Scientist: The target is a glycosyltransferase from Alphaproteobacteria, possibly just one domain: MNRRPEGFEKPRIVPPAKQVPDLSFVIPAFNEAGNIARTVAQVEAHARRLVPSFEIIIVDDGSLDGTFEESRELCARYPLRVLRLSRNFGKEHAIMAGLERTVGSAVVILDADLQEPLFHLET

The starting minibinder is: MKDRKIIIRFGGPDFIIKFKIKKKEYIFKVENGEFIFIDPNGKEVEIKSLDELLKYVIYILKNQ

Computed backbone of the complex, before any changes:
């Protein structure tokens, strides 16, 4: 079992008092380079308008393409965390890993490519 | 008393889940790409967008 990335090991030393987000988003990702940035931008844009307080957790399930690098770059632009698994364990395992990290009152699990009907908004 | 965490998943197979928050029962259904909440009174609320999902989840959380 490989070590977790260093950014993962120490996300918080002293938590903010009583700031429990209303919603946690969990986005499992495997080989989603080219999709993950668009997905995060859409989720953040919707959540910023509608959800008083939220967090986003990307779980990189050991991707072999640029998924992790894209996800890490997004941390500079959005208030999100990236969990990198040591290898591909499968979507269910990645979801469970993300769920362990959530602190929101509700959790929404979304695919990294947003191909599901809910994301095909009226144009 | 601790509330149970609501977990909603997209991109998986069709499913029906019943959950209870503060003695109120809700059903969430995913069937053939359609997303439907059923409130404690049996009223169906079809969810056609991420905005609608977030609004309804927040409504449930705030009205408990």
């Amino acid at each position: 079992m490989n070590r977790r990335p260093e950014g993962f090991e120490k996300p918080r030393i002293v938590p903010p008092a009583k700031q429990v987000p209303d919603l946690s988003f969990v986005i499992p990702a495997f080989n989603e380079a080219g999709n993950i940035a668009r997905t995060v931008a859409q989720v953040e844009a919707h959540a910023r308008r509608l959800v008083p307080s939220f967090e986003i957790i990307i779980v990189d399930d050991g991707s072999l393409d640029g998924t992790f690098e894209e996800s890490r770059e997004l941390c500079a632009r959005y208030p999100l965390r990236v969990l990198r698994l040591s290898r591909n364990f499968g979507k269910e395992h990645a979801i469970m890993a993300g769920l362990e990290r959530t602190v929101g009152s509700a959790v929404v699990i979304l695919d990294a490519d947003l191909q599901e009907p809910l994301f095909h908004l009226e144009t | 008393m601790k509330d149970r965490k609501i977990i909603i998943r997209f991109g998986g197979p069709d499913f029906i889940i019943k959950f209870k928050i503060k003695k109120k029962e809700y059903i969430f259904k995913v069937e053939n790409g359609e997303f439907i909440f059923i409130d404690p009174n049996g009223k169906e609320v079809e969810i056609k967008s991420l905005d609608e999902l977030l609004k309804y989840v927040i409504y449930i959380l705030k009205n408990q």

Where does it sit?

Colleague: Its first strand pairs with the target's strand at Val107 and Ile109, and its helix lies against the target's helix around His46. All structures and binding verdicts here come from computation rather than experiment. Mutations are in the binder, each variant is compared with the reference, the best design so far, and the start is the initial reference.

Scientist: Rate Ile8Val/Asp51Leu/Leu53Trp. Ile8 pairs with the target's strand, Asp51 hydrogen-bonds to target His46 and salt-bridges target Arg49, and Leu53 touches target Val108.

Colleague: It hurts predicted binding, leaving no reliable pose. Tryptophan may crowd the strand, but the mutations can't be separated.

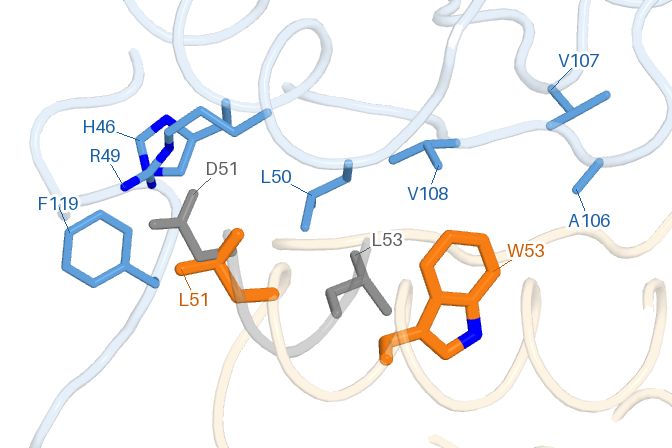
Asp51Leu and Leu53Trp near target His46, Arg49 and Val108, with old side chains gray, new ones orange and target residues blue. Throughout, dashed lines are the polar contacts of just the one model drawn; the text goes by what most predictions agree on, which may be fewer bonds.

Scientist: Should I order Leu61Arg? Leu61, in the helix, rests on target Ser105.

Colleague: Predicted binding drops, and the placement becomes uncertain. A long, charged side chain may fit this spot poorly.

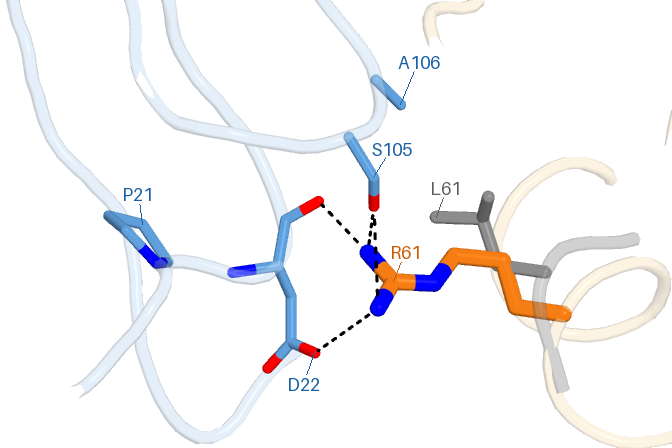
Leu61Arg near target Asp22 and Ser105.

Scientist: Would Leu54Asn be a step backward? Helix residue Leu54 nestles among target Phe25, His46, Leu50 and Val51.

Colleague: Yes, modelled binding worsens, with no dependable pose. A polar amide is probably costly to bury in that greasy patch.

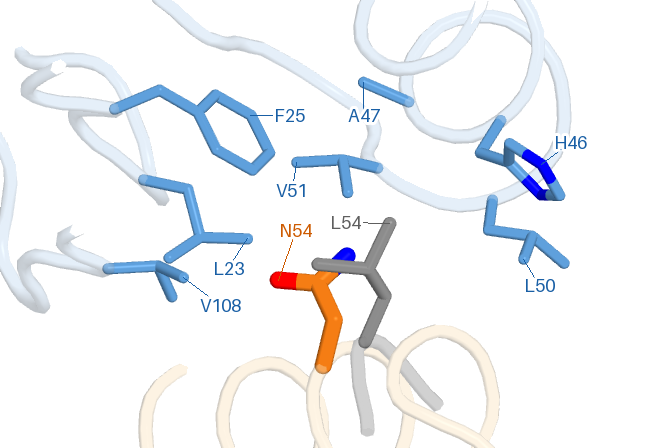
Leu54Asn, overlaid on the reference pose, near target Phe25, His46, Leu50 and Val51.

Scientist: How does Arg4Tyr rate? Loop residue Arg4 only grazes target Ser105.

Colleague: It hurts in the prediction, and no clear docking emerges. So light a contact doesn't explain that.

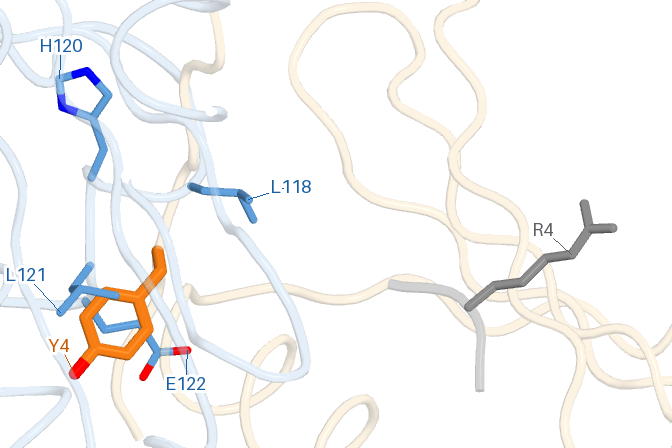
Arg4Tyr, overlaid on the reference pose, with target Leu118, His120 and Leu121.

Scientist: Is Ile6Asp better or worse? Ile6 touches target Ala106 and pairs with the backbone of target Val107.

Colleague: Worse, as computed, without a trustworthy pose. Aspartate favors strand geometry less and probably suits the nonpolar surroundings poorly.

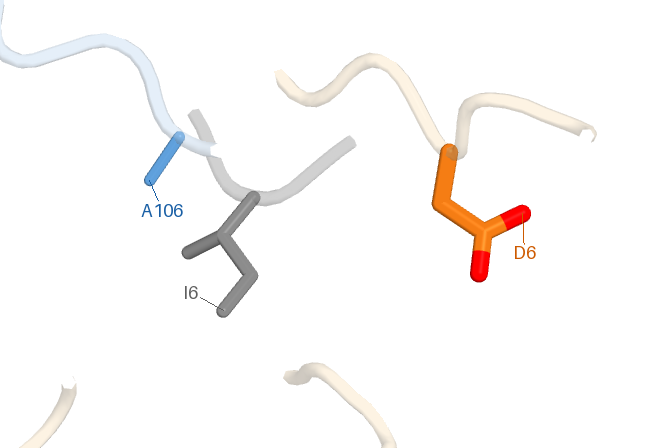
Ile6Asp, overlaid on the reference pose, beside target Ala106.

Scientist: Is Lys5Tyr a setback? Loop residue Lys5 hydrogen-bonds to target Thr102 and leans on target Val107.

Colleague: Yes, predicted binding worsens and the pose is unresolved. A rigid ring may be unable to reproduce lysine's hydrogen bonds.

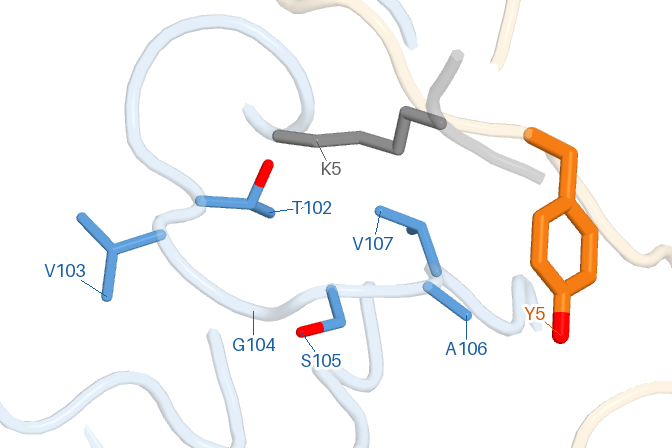
Lys5Tyr near target Thr102 and Val107.

Scientist: Rate Ile47Met. Loop residue Ile47 brushes target Leu118.

Colleague: Neutral in the model, so the reference stays. Met47 finds no lasting contact, and neighboring contacts reshuffle. The position seems peripheral.

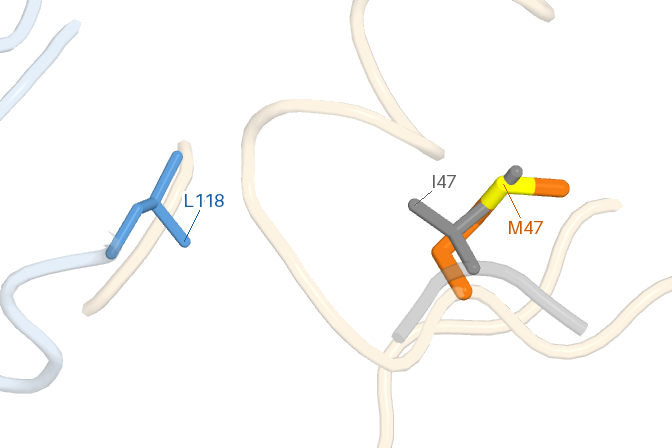
Ile47Met beside target Leu118.

Scientist: Is Ile7Arg/Gly11Asn worth ordering? Ile7 sits against target Leu99, while Gly11 skims target Lys91, Asp111 and Glu116.

Colleague: Expected binding drops, with no convincing placement. Arginine may spoil nonpolar packing, or asparagine may crowd the loop; neither is tested alone.

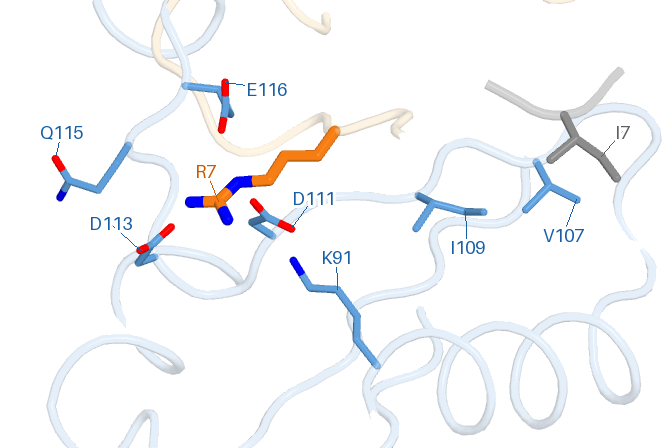
Ile7Arg, overlaid on the reference pose, with target Val107 and Ile109.

Scientist: Would Leu50Met set us back? The binder's Leu50, in its helix, contacts target His46 and Phe119.

Colleague: No, the prediction is more like standing still, and we keep leucine. Met50 retains both contacts and reaches target Leu110, so a similar hydrophobic side chain seems tolerated.

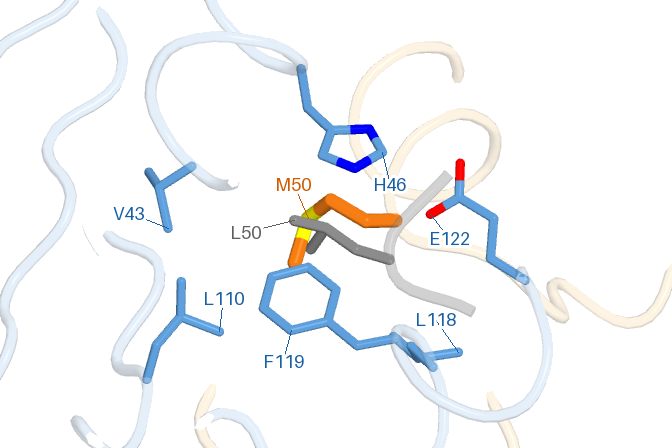
Leu50Met near target His46, Leu110 and Phe119.

Scientist: Does Lys5Ile help or hurt? Again, that's the lysine bonded to target Thr102.

Colleague: It hurts modelled binding, and the docking is uncertain. Isoleucine's side chain cannot donate hydrogen bonds. Together with tyrosine, this suggests a need for a long, flexible donor.

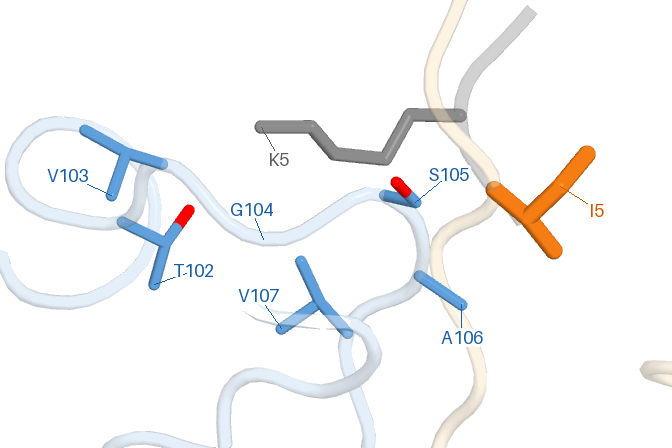
Lys5Ile near target Thr102 and Val107.

Scientist: Should I order Phe10Arg/Lys55Gln? Strand residue Phe10 lies against target Val108, Leu110 and Leu118, and Lys55 against target Leu50.

Colleague: It's predicted to bind worse, with no settled pose. Charge in that hydrophobic cluster is a plausible cause, though Lys55Gln could contribute.

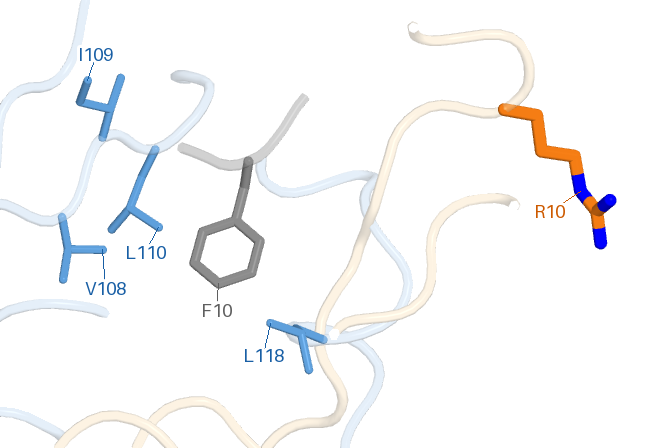
Phe10Arg, overlaid on the reference pose, near target Val108, Leu110 and Leu118.

Scientist: Is Ser49Met/Asp51Trp/Leu54Trp a step backward? Ser49 touches target Leu121, Asp51 pairs with target Arg49, and Leu54 fills the patch by target Phe25.

Colleague: Yes, computed binding worsens, and no firm pose results. The tryptophans may overfill the space between the helices, but no single mutation can be blamed.

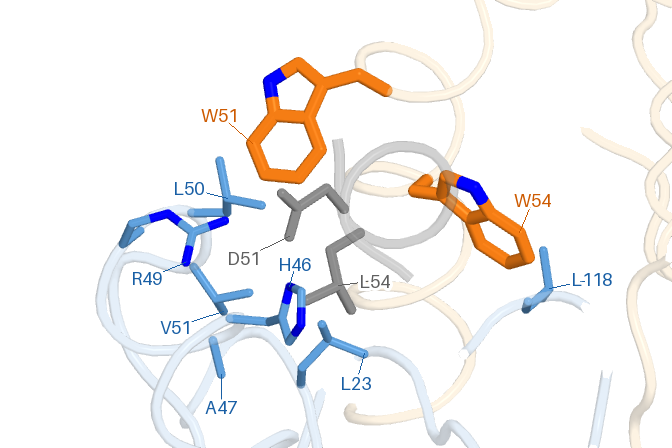
Leu54Trp and Asp51Trp, overlaid on the reference pose, near target His46, Arg49 and Leu50.

Scientist: Rate Ile8Ala. Ile8 makes backbone hydrogen bonds with target Val107 and Ile109.

Colleague: It helps predicted binding and becomes the reference. Ala8 keeps those bonds, while Arg9 loses target Ile95 and Phe10 loses target Leu118. The contacts don't explain the gain, though a smaller side chain might let the strands settle.

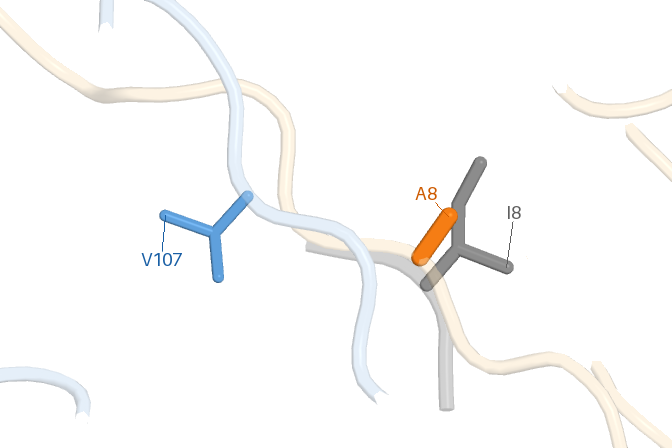
Ile8Ala beside target Val107.

Scientist: Is Lys5Arg/Asp14Pro better or worse? Lys5 still hydrogen-bonds to target Thr102; loop residue Asp14 has no regular partner.

Colleague: Better in the model, so both carry forward. The pose shifts, and Arg5 hydrogen-bonds to target Thr102 and the backbone of Gly104, packs against target Ser105 and Val107, and pairs with Val107's backbone. Arginine's reach and extra donors plausibly suit this loop. Pro14 stays off the target, but could matter through the binder's shape.

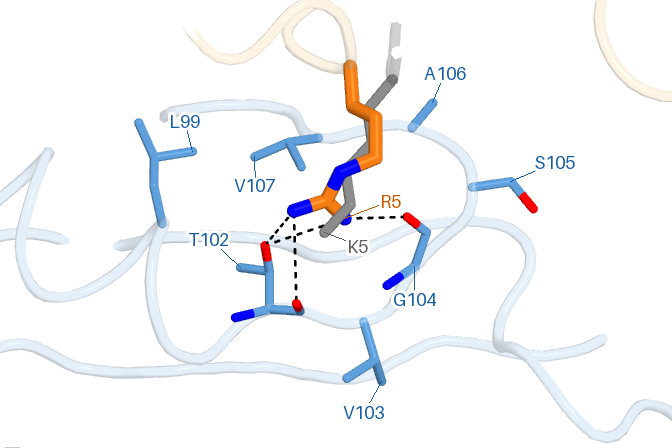
Lys5Arg near target Thr102, Gly104, Ser105 and Val107.

Scientist: Would Lys20Ile be a setback? Lys20, on the second strand, has no stable target contact.

Colleague: Yes, predicted binding worsens sharply, with no credible pose. Contacts offer no explanation; perhaps the binder's own fold suffers.

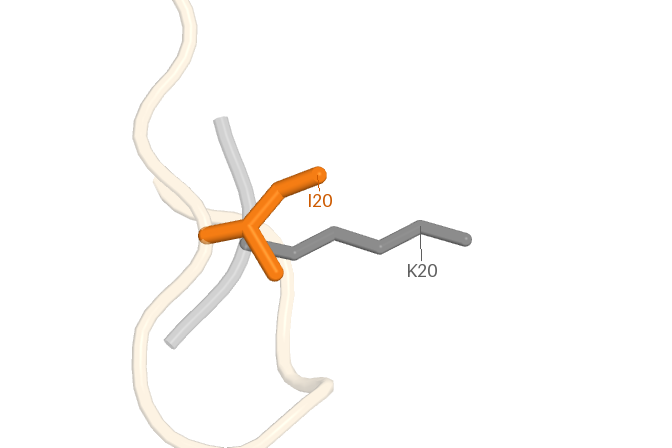
Lys20Ile, overlaid on the reference pose, with no target residue close enough to draw.

Scientist: Rate Phe10Val/Asp51Gln/Ile58Val. Phe10 occupies the cluster around target Leu110, Asp51 bonds to target His46 and Arg49, and Ile58 touches target Val51 and Pro52.

Colleague: It helps greatly in the prediction, and this is the new reference. Val10 packs against target Leu110, Leu114 and Leu118 and adds a backbone bond to target Asp111. Gln51 gives up aspartate's polar contacts, and Val58 keeps isoleucine's partners. Binder residues 30, 33 and 34 gain contacts at target Phe119 and His120. Compact, strand-favoring valine may let the pairing extend, but the credit belongs to the set.

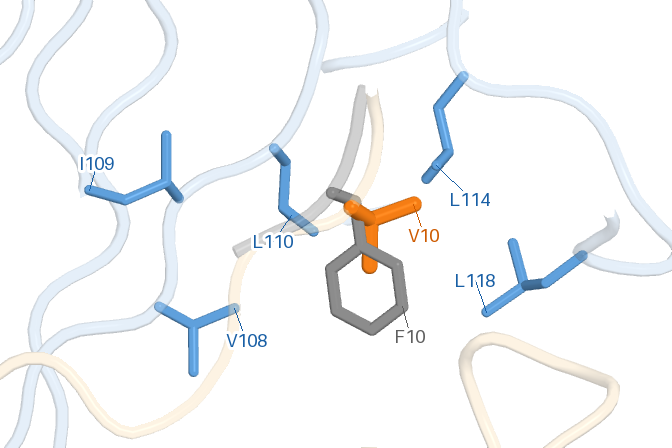
Phe10Val near target Leu110, Leu114 and Leu118.

Scientist: Is Leu53Ser one to order? Helix residue Leu53 now only grazes target Val108 and Leu110.

Colleague: Expected binding drops steeply, and the placement is unreliable. Those light contacts hardly account for it; leucine may support the binder's core.

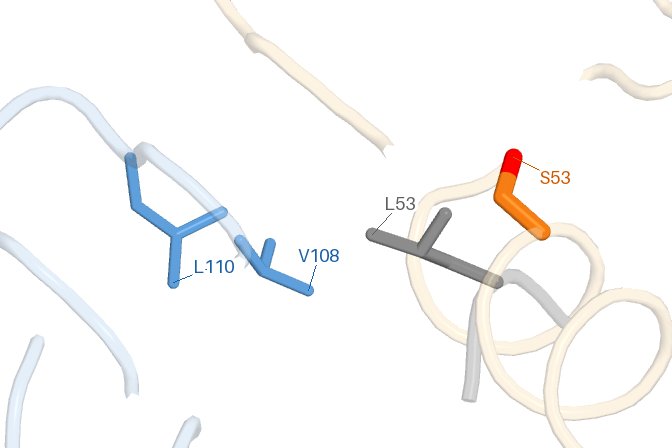
Leu53Ser near target Val108 and Leu110.

Scientist: Is Ile6Tyr/Arg9Ala/Leu50Glu a step backward? Ile6 now touches target Leu99 and Ile109, Arg9 salt-bridges target Glu92, and binder Leu50 meets target Val43, His46 and Leu114.

Colleague: Yes, modelled binding is far worse, with no clear pose. Added bulk, a lost salt bridge or a buried charge could each be responsible.

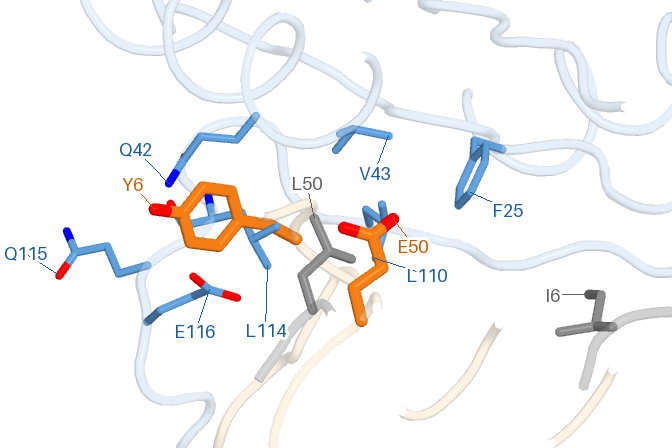
Leu50Glu and Ile6Tyr, overlaid on the reference pose, with target Val43, Leu114 and Glu116.

Scientist: Rate Ile6Val, at that same contact with target Leu99 and Ile109.

Colleague: It helps predicted binding and is kept. Val6 holds both partners and adds target Val107, while Arg5 gains contact with target Thr102. A smaller, still hydrophobic side chain probably sits more snugly.

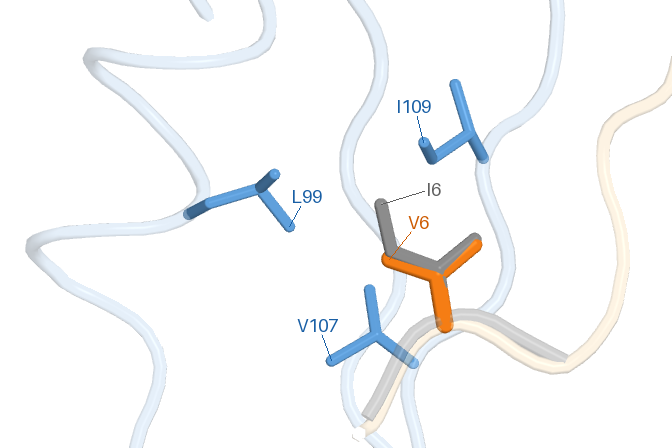
Ile6Val near target Leu99, Val107 and Ile109.

Scientist: Which design is best overall?

Colleague: That one, carrying Lys5Arg/Ile6Val/Ile8Ala/Phe10Val/Asp14Pro/Asp51Gln/Ile58Val. It is predicted to bind far better than the start, with a confidently modelled interface: MKDRRVIARVGGPPFIIKFKIKKKEYIFKVENGEFIFIDPNGKEVEIKSLQELLKYVVYILKNQ

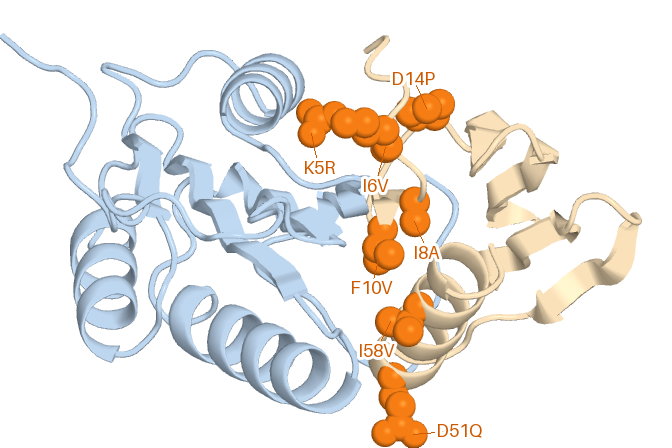
The final complex, with the target pale blue, the binder pale orange and side chains that differ from the start as orange spheres.

Scientist: So what does this target want?

Colleague: The predictions favor backbone pairing along target Val107 to Asp111, with compact nonpolar side chains on the binder: valine at 6, alanine at 8 and, as part of a combined change, valine at 10. They favor arginine at 5 for the target's Thr102 loop, and retain Arg9 opposite target Glu92.

On the binder's helix, they favor leucine or methionine at 50 and leucine at 53, 54 and 61. The final model also uses binder residues 33 to 35 against target Leu118 to His120.

They disfavor charged or polar replacements at the hydrophobic contacts, and tyrosine or isoleucine at 5. Large aromatics at 6, 51, 53 and 54 fare poorly too, though only in combinations. Even Arg4 and Lys20, with little or no target contact, are not safe to swap freely in these models.